A phenylalanine on a strand near the C-terminus of RsmD, a 16S rRNA methyltransferase from unclassified Elusimicrobiota, marks a site where aromatic and charged side chains mingle across strands and loops. The binder is a 123-residue nanobody. Nothing here is measured: the structures are predictions, and each effect on binding is judged from how a model rates the interface.

Target sequence: MKGSSIIGGELRRQRMGTVPKGLNTRPILARIKKSLFDILKARIEGSRFLDLFAGSGSVGLEALSRGSAKVVFVDSNSYCARWIETSLSKIAQHNSAVFKLGETKVMRHDIRGGLGWLHEEFDLIFSGAPYKDEKGHPLAFVQFLLETIQKHSLLAKDGWFIAQHSVRETFKAPEGWDFFRQERYGDTYLSFFRHVQ

Starting nanobody: QVQLQESGGGLVQAGGSLRVSCAASGRLSRNWIIAWFRQAPGKEREFLAAMTSRDITQYGDSVRGRFTISRDYAKNSVDLQLDGLRPEDTAVYYCAASEIVGLRDDEDLYAYWGQGTQVTVSS

Folding the sequences together gives this model.
């Protein structure tokens, strides 16, 4: 059985393994990740990338592989955070003499309490928030994230925020946001937001 | 509040074309969605097409390839071009608007509705 794989960039074909069972995570589908990074192609190199609800870190590791200058991973689950740190250590050991990779940081914080503890600006922010809680009740993070990203000035002037969310989630983009693109993959949307220009 | 006004309906021969237009008055947020629906007598309201303020479009399956949604910047309207019309396209055509992101083919997404414009296709 194959674990997850990095699709492109300097770490292409690196196996990252499967997130251990019992974690409340929803891994991004490979075709969705491929489509996302095809869309982001012109913006990844040199970017500061924030991976919210990082889980196994699949999205953030893809960004790192494709030349992001900095990748910050955020997940409240200590097992996910440790998994990402182990993955980064293995990548560093296998690749340190061959490639210069960007800076990485793994932060364990509960995003549901807001992002007031995060004091950096990013060119790209991705959210892979879960669609349902442990009891199967729908979760809805997009509007909350738009508000807190804006409140704490986390997105660079020309930056993009991308949310992976259920097609059933509804939200109203707050003033100051331009909702400019949406891609559908079955029951999943990728929704794209930027500052009003 | 937002008010929607449809225009351009009427009688047309089978195989013909018609353009219906939706003009919004009042204030929509910059992240609006405008959709066209239709309802024939005795039938449920049917989603036809939607357009967002960033020109993202979506079409209902039954009308893909025949109907085209577009913006007319001179008239400040969202139009639906109806081509290859058939008698079964006879219906009241409704414009609807929303400021909420969600399923665009779900009529419950839309808070604002026009009065409708009748399209009648004769054989």
């Amino acid at each position: 059985m194959k674990g997850s794989s990095i699709i492109g960039g300097e770490l292409r074909r690196q196996r990252m393994g499967t997130v251990p069972k019992g974690l409340n995570t929803r891994p991004i589908l490979a075709r969705i990740k491929k489509s996302l990074f095809d869309i982001l192609k012109a913006r990844i190199e040199g970017s500061r990338f924030l991976d919210l609800f990082a889980g196994s870190g699949s999205v953030g590791l893809e960004a790192l592989s494709r030349g992001s200058a900095k990748v910050v991973f955020v997940d409240s689950n200590s097992y996910c955070a440790r998994w990402i740190e182990t993955s980064l250590s293995k990548i560093a050991q296998h690749n340190s003499a061959v490639f210069k990779l960007g800076e990485t940081k793994v932060m364990r914080h509960d995003i549901r309490g807001g992002l007031g503890w995060l004091h950096e600006e990013f060119d790209l922010i991705f959210s892979g928030a879960p669609y349902k809680d442990e009891k199967g009740h729908p979760l809805a993070f997009v509007q909350f994230l738009l508000e807190t990203i804006q409140k704490h000035s986390l997105l660079a002037k020309d930056g993009w925020f991308i949310a992976q969310h259920s097609v059933r989630e509804t939200f109203k983009a707050p003033e100051g946001w331009d909702f400019f693109r949406q891609e559908r993959y079955g029951d999943t949307y990728l929704s794209f937001f930027r500052h009003v220009q | 509040q937002v008010q929607l006004q449809e225009s351009g309906g009427g009688l047309v021969q089978a195989g013909g074309s018609l353009r219906v237009s939706c003009a919004a008055s009042g204030r929509l947020s910059r992240n609006w969605i405008i959709a066209w629906f239709r309802q024939a007598p005795g039938k449920e309201r049917e989603f036809l097409a939607a357009m967002t303020s960033r020109d993202i479009t979506q079409y209902g399956d039954s009308v893909r390839g025949r109907f085209t949604i577009s913006r007319d910047y001179a008239k400040n309207s969202v139009d639906l071009q109806l081509d290859g019309l058939r008698p079964e396209d006879t219906a009241v055509y409704y414009c609807a608007a929303s400021e909420i992101v969600g399923l665009r083919d779900d009529e419950d997404l839309y808070a604002y509705w026009g009065q409708g414009t009748q399209v009648t296709v004769s054989s």

Numbering runs sequentially along each chain, without an antibody scheme, and every residue numbered above 123 belongs to the target. That phenylalanine is F179. In the starting model, the binder's V101 rests against both F179 and F171, while its N31 hydrogen-bonds to the backbone of W177 and F179. Each variant is made from, and compared with, the best design so far, called the template.

Changing N to S at position 31, in CDR1, is computed to be strongly unfavorable. Asparagine bonds to the target backbone at W177 and F179, whereas the serine variant cannot be placed reliably. Serine is also polar, but it is probably too short to stand in for the amide.

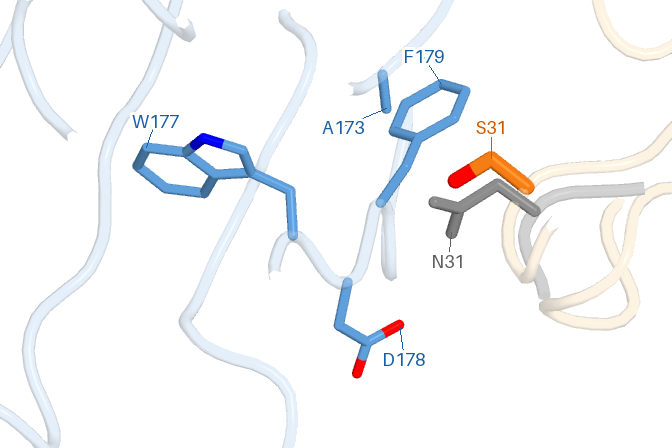
N to S at position 31, with the old side chain in gray, the new one in orange, and target residues A173, W177, D178 and F179 in blue. In every panel, a dashed line is a polar contact in that particular model; the discussion ignores those that don't recur across predictions.

A variant combining I to E at position 56, in CDR2, with G to D at position 102, in CDR3, is computed to be very unfavorable. In the template, I56 leans on the target's R181, and G102 grazes V167, E169, T170 and Y189. The variant has no dependable binding mode. Aspartate might crowd the loop or repel E169, but the two changes cannot be separated.

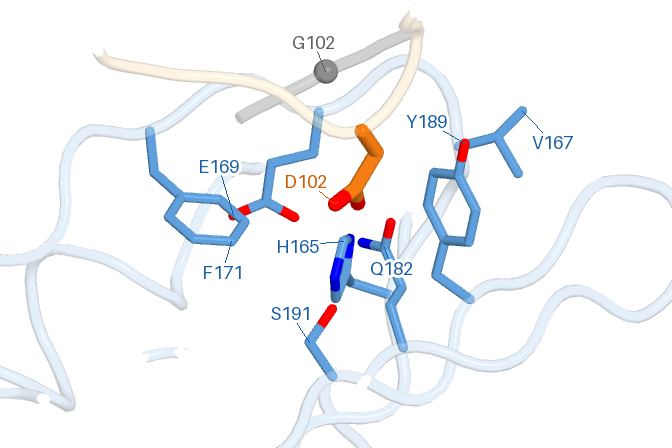
G to D at position 102, laid onto the template's pose near target residues V167, E169 and Y189.

Together, R to K at position 27, in CDR1, and L to F at position 103, in CDR3, are computed to be unfavorable. R27 has no consistent partner, while L103 touches the target's V167. A rigid ring may fit there less well than leucine, though the variant's placement is too uncertain to show this.

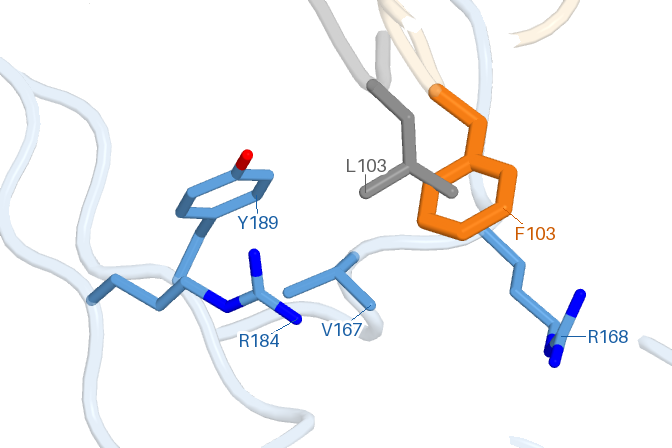
L to F at position 103, with target residues V167, R168, R184 and Y189.

Pairing R to W at position 54, in CDR2, with G to W at position 102 is computed to be highly unfavorable. R54 forms a salt bridge with the target's D178 and lies against F180, although it also sits near the positive R194. With two tryptophans, the model finds no convincing arrangement. Either the lost charge or the added bulk could be responsible.

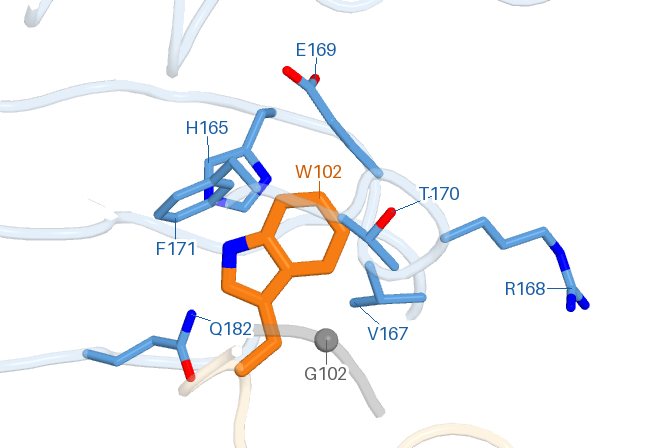
G to W at position 102, overlaid on the template's pose beside target residues V167, E169, T170 and F171.

The change of R to Y at position 104, in CDR3, is computed to be favorable. Arginine hydrogen-bonds to the target's Q182, and so does tyrosine, so the contacts alone do not explain the gain. A neutral, less flexible side chain may supply that bond at lower cost. Y104 is carried forward in the template.

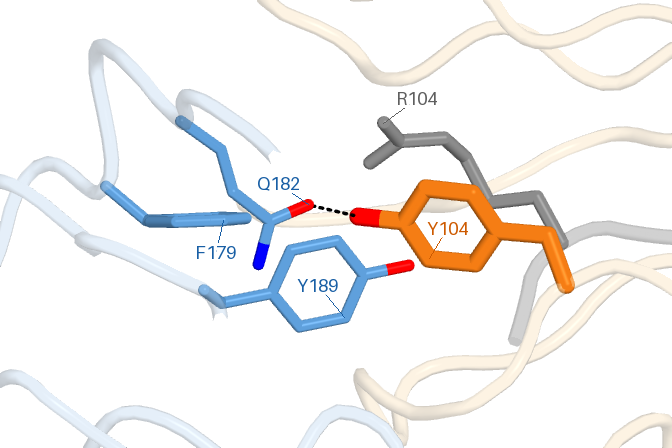
R to Y at position 104, with target residues F179, Q182 and Y189.

Within CDR3, I to H at position 100 plus G to Y at position 102 is computed to be strongly unfavorable. I100 lies against the target's T170 and K172, and the variant yields no trustworthy contacts to compare. Histidine offers a more polar surface, while tyrosine needs room that glycine does not, so both could contribute.

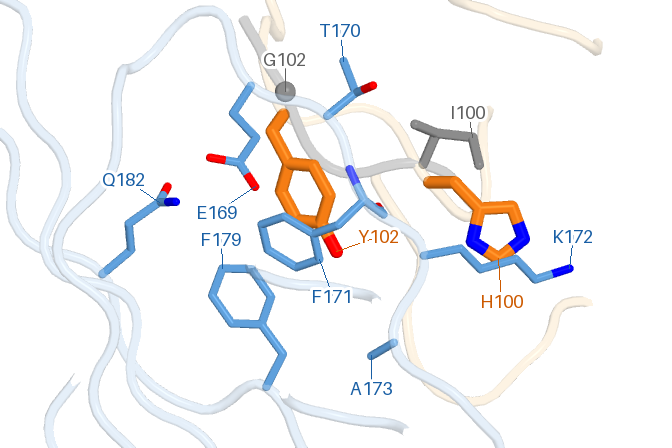
G to Y at position 102 and I to H at position 100, laid onto the template's pose near target residues T170, F171 and K172.

Combining I to D at position 56 with G to L at position 102 is computed to be very unfavorable. In this template, I56 rests on the target's F179, R181 and Q182. The variant's position is unresolved, but aspartate plausibly gives up nonpolar packing along that strand, and leucine may crowd the loop that G102 skims.

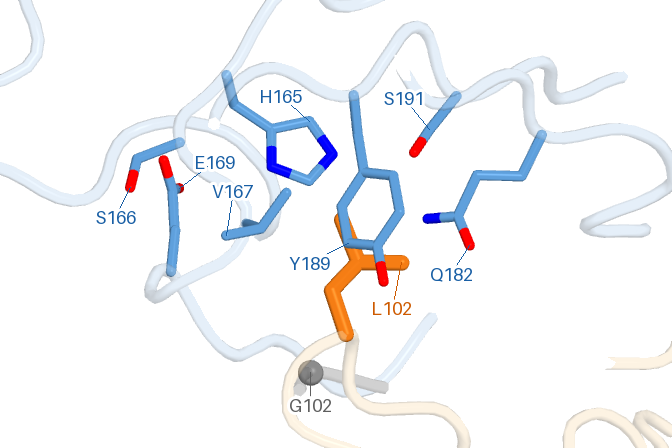
G to L at position 102, superimposed on the template's pose among target residues V167, E169, Q182 and Y189.

On its own, N to F at position 31 is computed to be strongly unfavorable. The template's N31 touches the target's F179 as well as making its backbone hydrogen bonds, and without it no reliable complex emerges. A phenyl ring cannot make those bonds. Taken with the serine result, this suggests that both the reach and the chemistry of the amide matter.

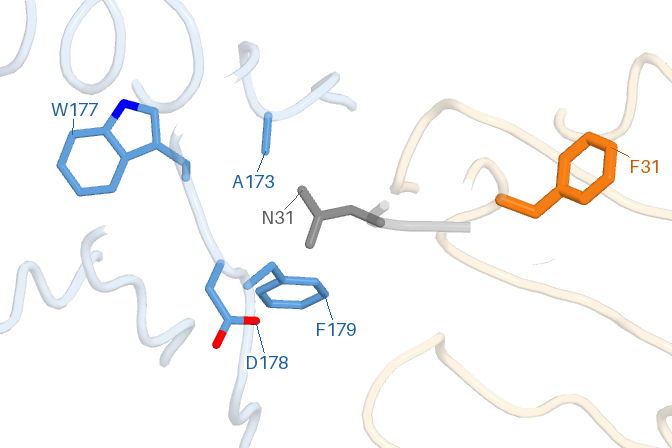
N to F at position 31, laid onto the template's pose beside target residues W177, D178 and F179.

A variant with Q to L at position 58, in CDR2, and E to W at position 99, in CDR3, is computed to be highly unfavorable. Q58 only brushes the target's R184 and Y189, while E99 forms a salt bridge with K172. The model cannot settle on a placement for the variant. Both changes put hydrophobic groups near positive charges, which may be a poor match.

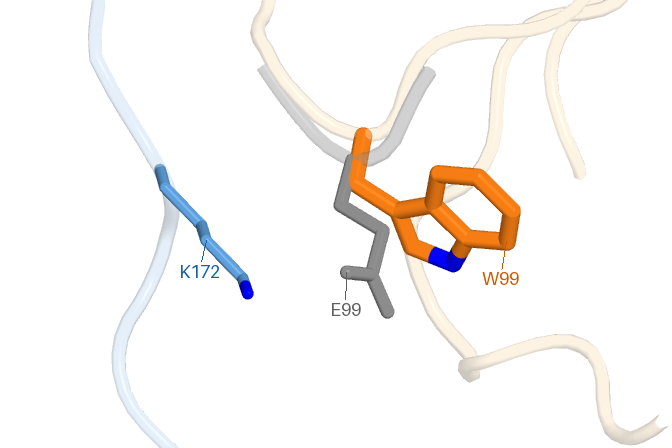
E to W at position 99, with target residue K172.

Changing L to F at position 109, in CDR3, is computed to be very unfavorable. Leucine hardly reaches the target's T170, and phenylalanine makes fuller contact with it. However, the binder's I100 loses T170 and K172, and its L103 loses V167. The ring appears to gain its own contact by unsettling the rest of the loop.

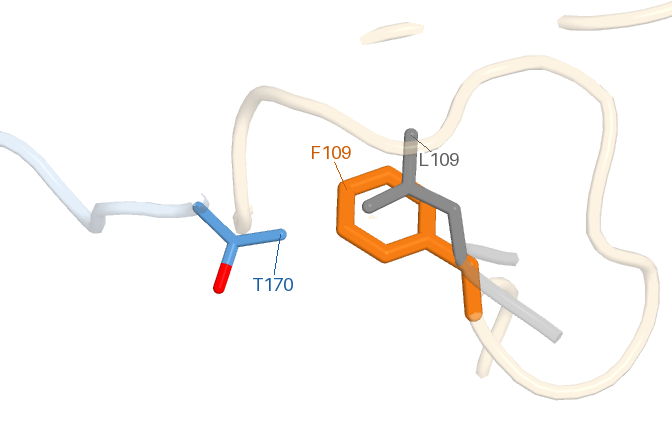
L to F at position 109, with target residue T170.

The single change of L to M at position 103 is computed to be favorable. Leucine meets the target's V167, and methionine keeps that contact while extending to R168. Its flexible, unbranched chain may follow this loop better than leucine or the phenylalanine tried earlier. M103 joins Y104 in the template.

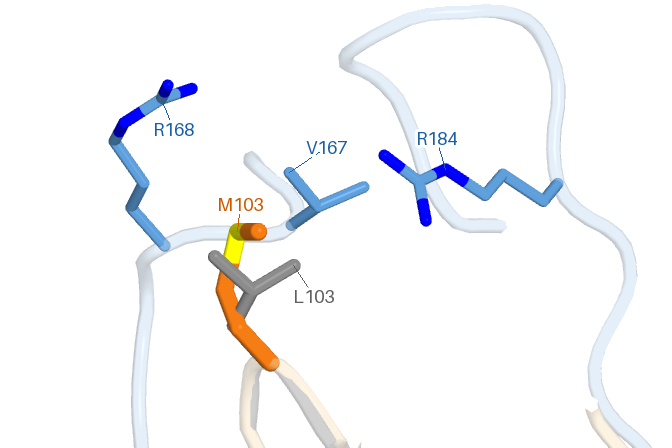
L to M at position 103, with target residues V167, R168 and R184.

Changing E to D at position 99 is computed to be roughly neutral. The shorter acid preserves both the packing and the salt bridge with the target's K172, although the binder's I100 loses touch with that lysine. Either acid seems acceptable here, and the template keeps E99.

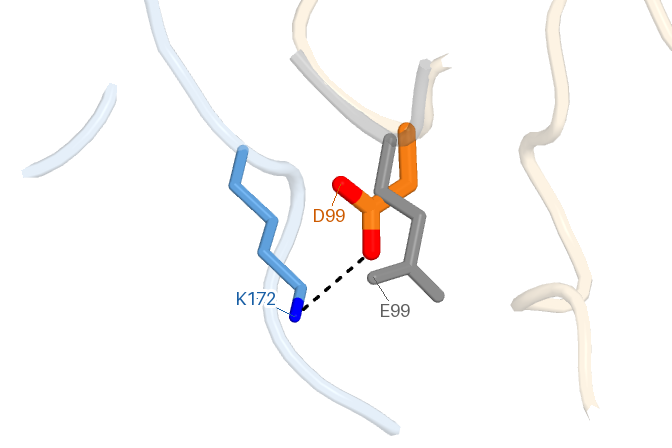
E to D at position 99, with target residue K172.

Taken together, E to S at position 99 and V to P at position 101, both in CDR3, are computed to be strongly unfavorable. The template has a salt bridge from E99 to the target's K172 and a backbone-to-backbone hydrogen bond from V101 to F171. No credible pose remains for the variant. Serine lacks the charge, and proline lacks a backbone NH and constrains the loop, so either could be at fault.

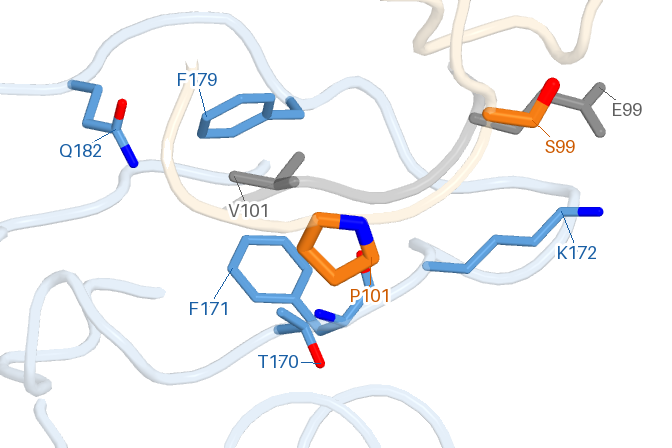
V to P at position 101 and E to S at position 99, overlaid on the template's pose near target residues F171, K172 and F179.

A variant joining R to F at position 30, in CDR1, with R to H at position 54 is computed to be unfavorable. F30 retains arginine's contact with the target's V196 and adds D178. H54 still lies against F180, but meets D178 through packing and a hydrogen bond instead of a salt bridge. Surrounding that acid with largely neutral rings may cost more than the extra contact returns.

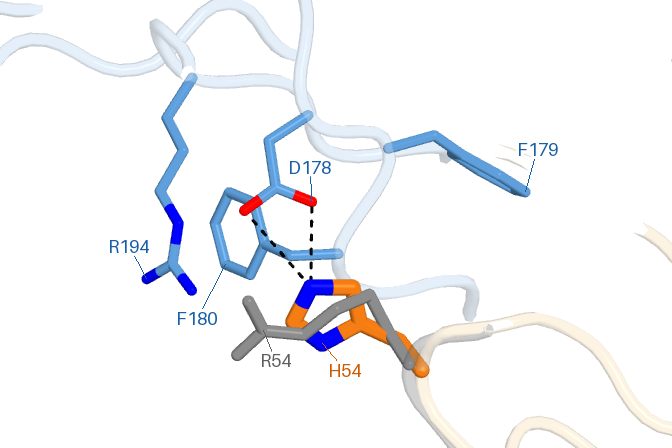
R to H at position 54, with target residues D178, F179, F180 and R194.

Pairing R to G at position 54 with V to F at position 101 is computed to be strongly favorable. Glycine gives up the salt bridge to the target's D178 and only skims F179 and F180, but it also removes a positive charge from beside R194. F101 keeps valine's backbone bond to F171 and its contacts with F171 and F179, now presenting a ring to two aromatic partners.

Elsewhere, the binder's N31 gains contact with A173 and its Y104 with Y189, while E99 lets go of K172. Fuller aromatic packing and relief of crowding or repulsion are both plausible, and neither change can take the credit alone. Both enter the template.

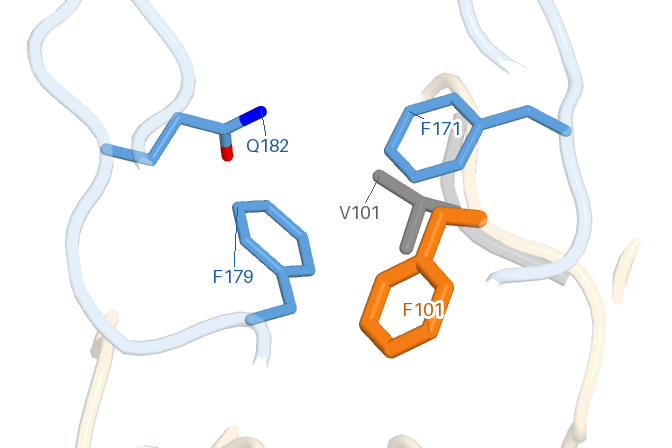
V to F at position 101, with target residues F171, F179 and Q182.

Made alone, G to L at position 102 is computed to be very unfavorable. Glycine lightly touches the target's V167, E169, T170 and Y189, whereas leucine grazes only T170. The binder's I100 also parts from K172, and its Y104 from Y189. This position seems to need glycine's small size or backbone freedom, which fits every earlier variant that replaces it.

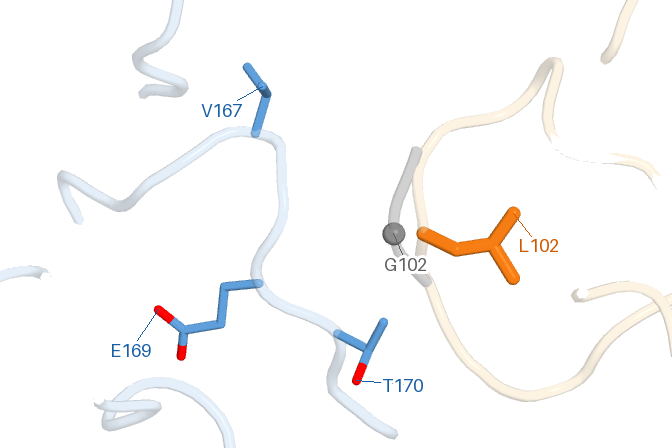
G to L at position 102, with target residues V167, E169 and T170.

The combination of G to I at position 54 and Y to D at position 104 is computed to be highly unfavorable. I54 settles against the target's F179, F180 and R181, but the binder's I56 loses F179 and R181, as though the two compete for one surface. D104 holds neither tyrosine's bond to Q182 nor its contact with Y189. E99 regains its salt bridge to K172 as I100 loses that lysine. Either change could drive the decline.

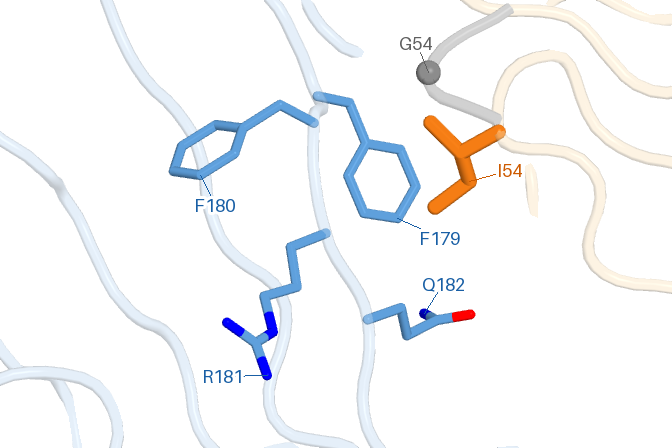
G to I at position 54, with target residues F179, F180, R181 and Q182.

Changing G to E at position 54 is computed to be unfavorable. Where glycine scarcely meets the target, glutamate lies against F179 and F180 and forms a salt bridge with R194, and the binder's R30 gains one with D178. Yet E54 itself sits near the negative D178, and Y104 loses Y189. With opposite target charges flanking this position, a charge of either sign probably brings repulsion along with attraction. The template keeps G54.

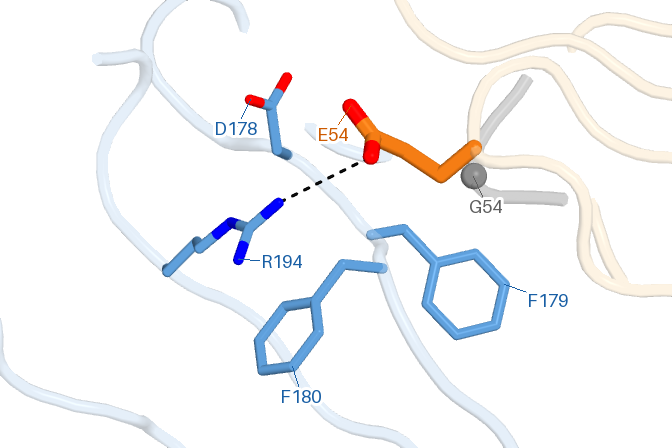
G to E at position 54, with target residues D178, F179, F180 and R194.

The best design overall carries R to G at position 54, V to F at position 101, L to M at position 103 and R to Y at position 104. It is computed to be far more favorable than the starting nanobody, and its interface is predicted with confidence.

Final nanobody: QVQLQESGGGLVQAGGSLRVSCAASGRLSRNWIIAWFRQAPGKEREFLAAMTSGDITQYGDSVRGRFTISRDYAKNSVDLQLDGLRPEDTAVYYCAASEIFGMYDDEDLYAYWGQGTQVTVSS

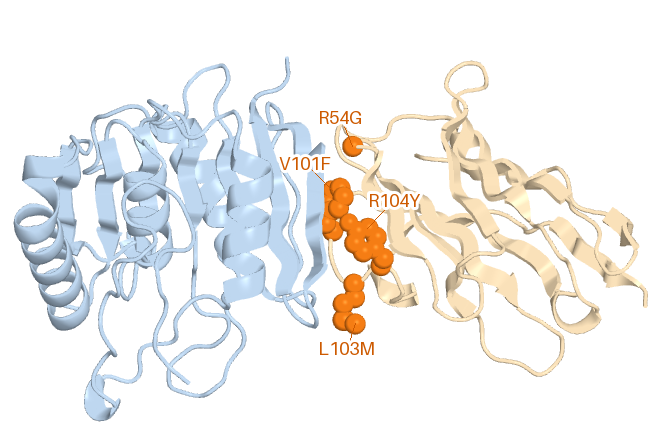
The whole final complex, with the target in pale blue, the binder in pale orange and the side chains that differ from the start as orange spheres.

The predictions favor a binder that hydrogen-bonds to this target's backbone and covers its aromatic surface. Asparagine at position 31 engages the backbone of W177 and F179, while position 101 bonds to the backbone of F171 and sets a hydrophobic side chain, phenylalanine in the best design, against F171 and F179. Around them, the models favor flexible methionine at 103 beside R168, and tyrosine at 104 for Q182 and Y189. The binder's I56 covers the strand from F179 to Q182, I100 rests on K172, Q58 bonds to Y189, and R30 touches V196.

The predictions also favor leaving space, with glycine at 102 and, alongside F101, at 54. They argue against replacing N31, adding a ring at 109 or putting an acid at 54, and less directly, from paired changes, against proline at 101 and acids at 56 or 104. Salt bridges appear dispensable, since the best modelled interface has none, and an added contact tends not to pay when it costs neighboring residues theirs.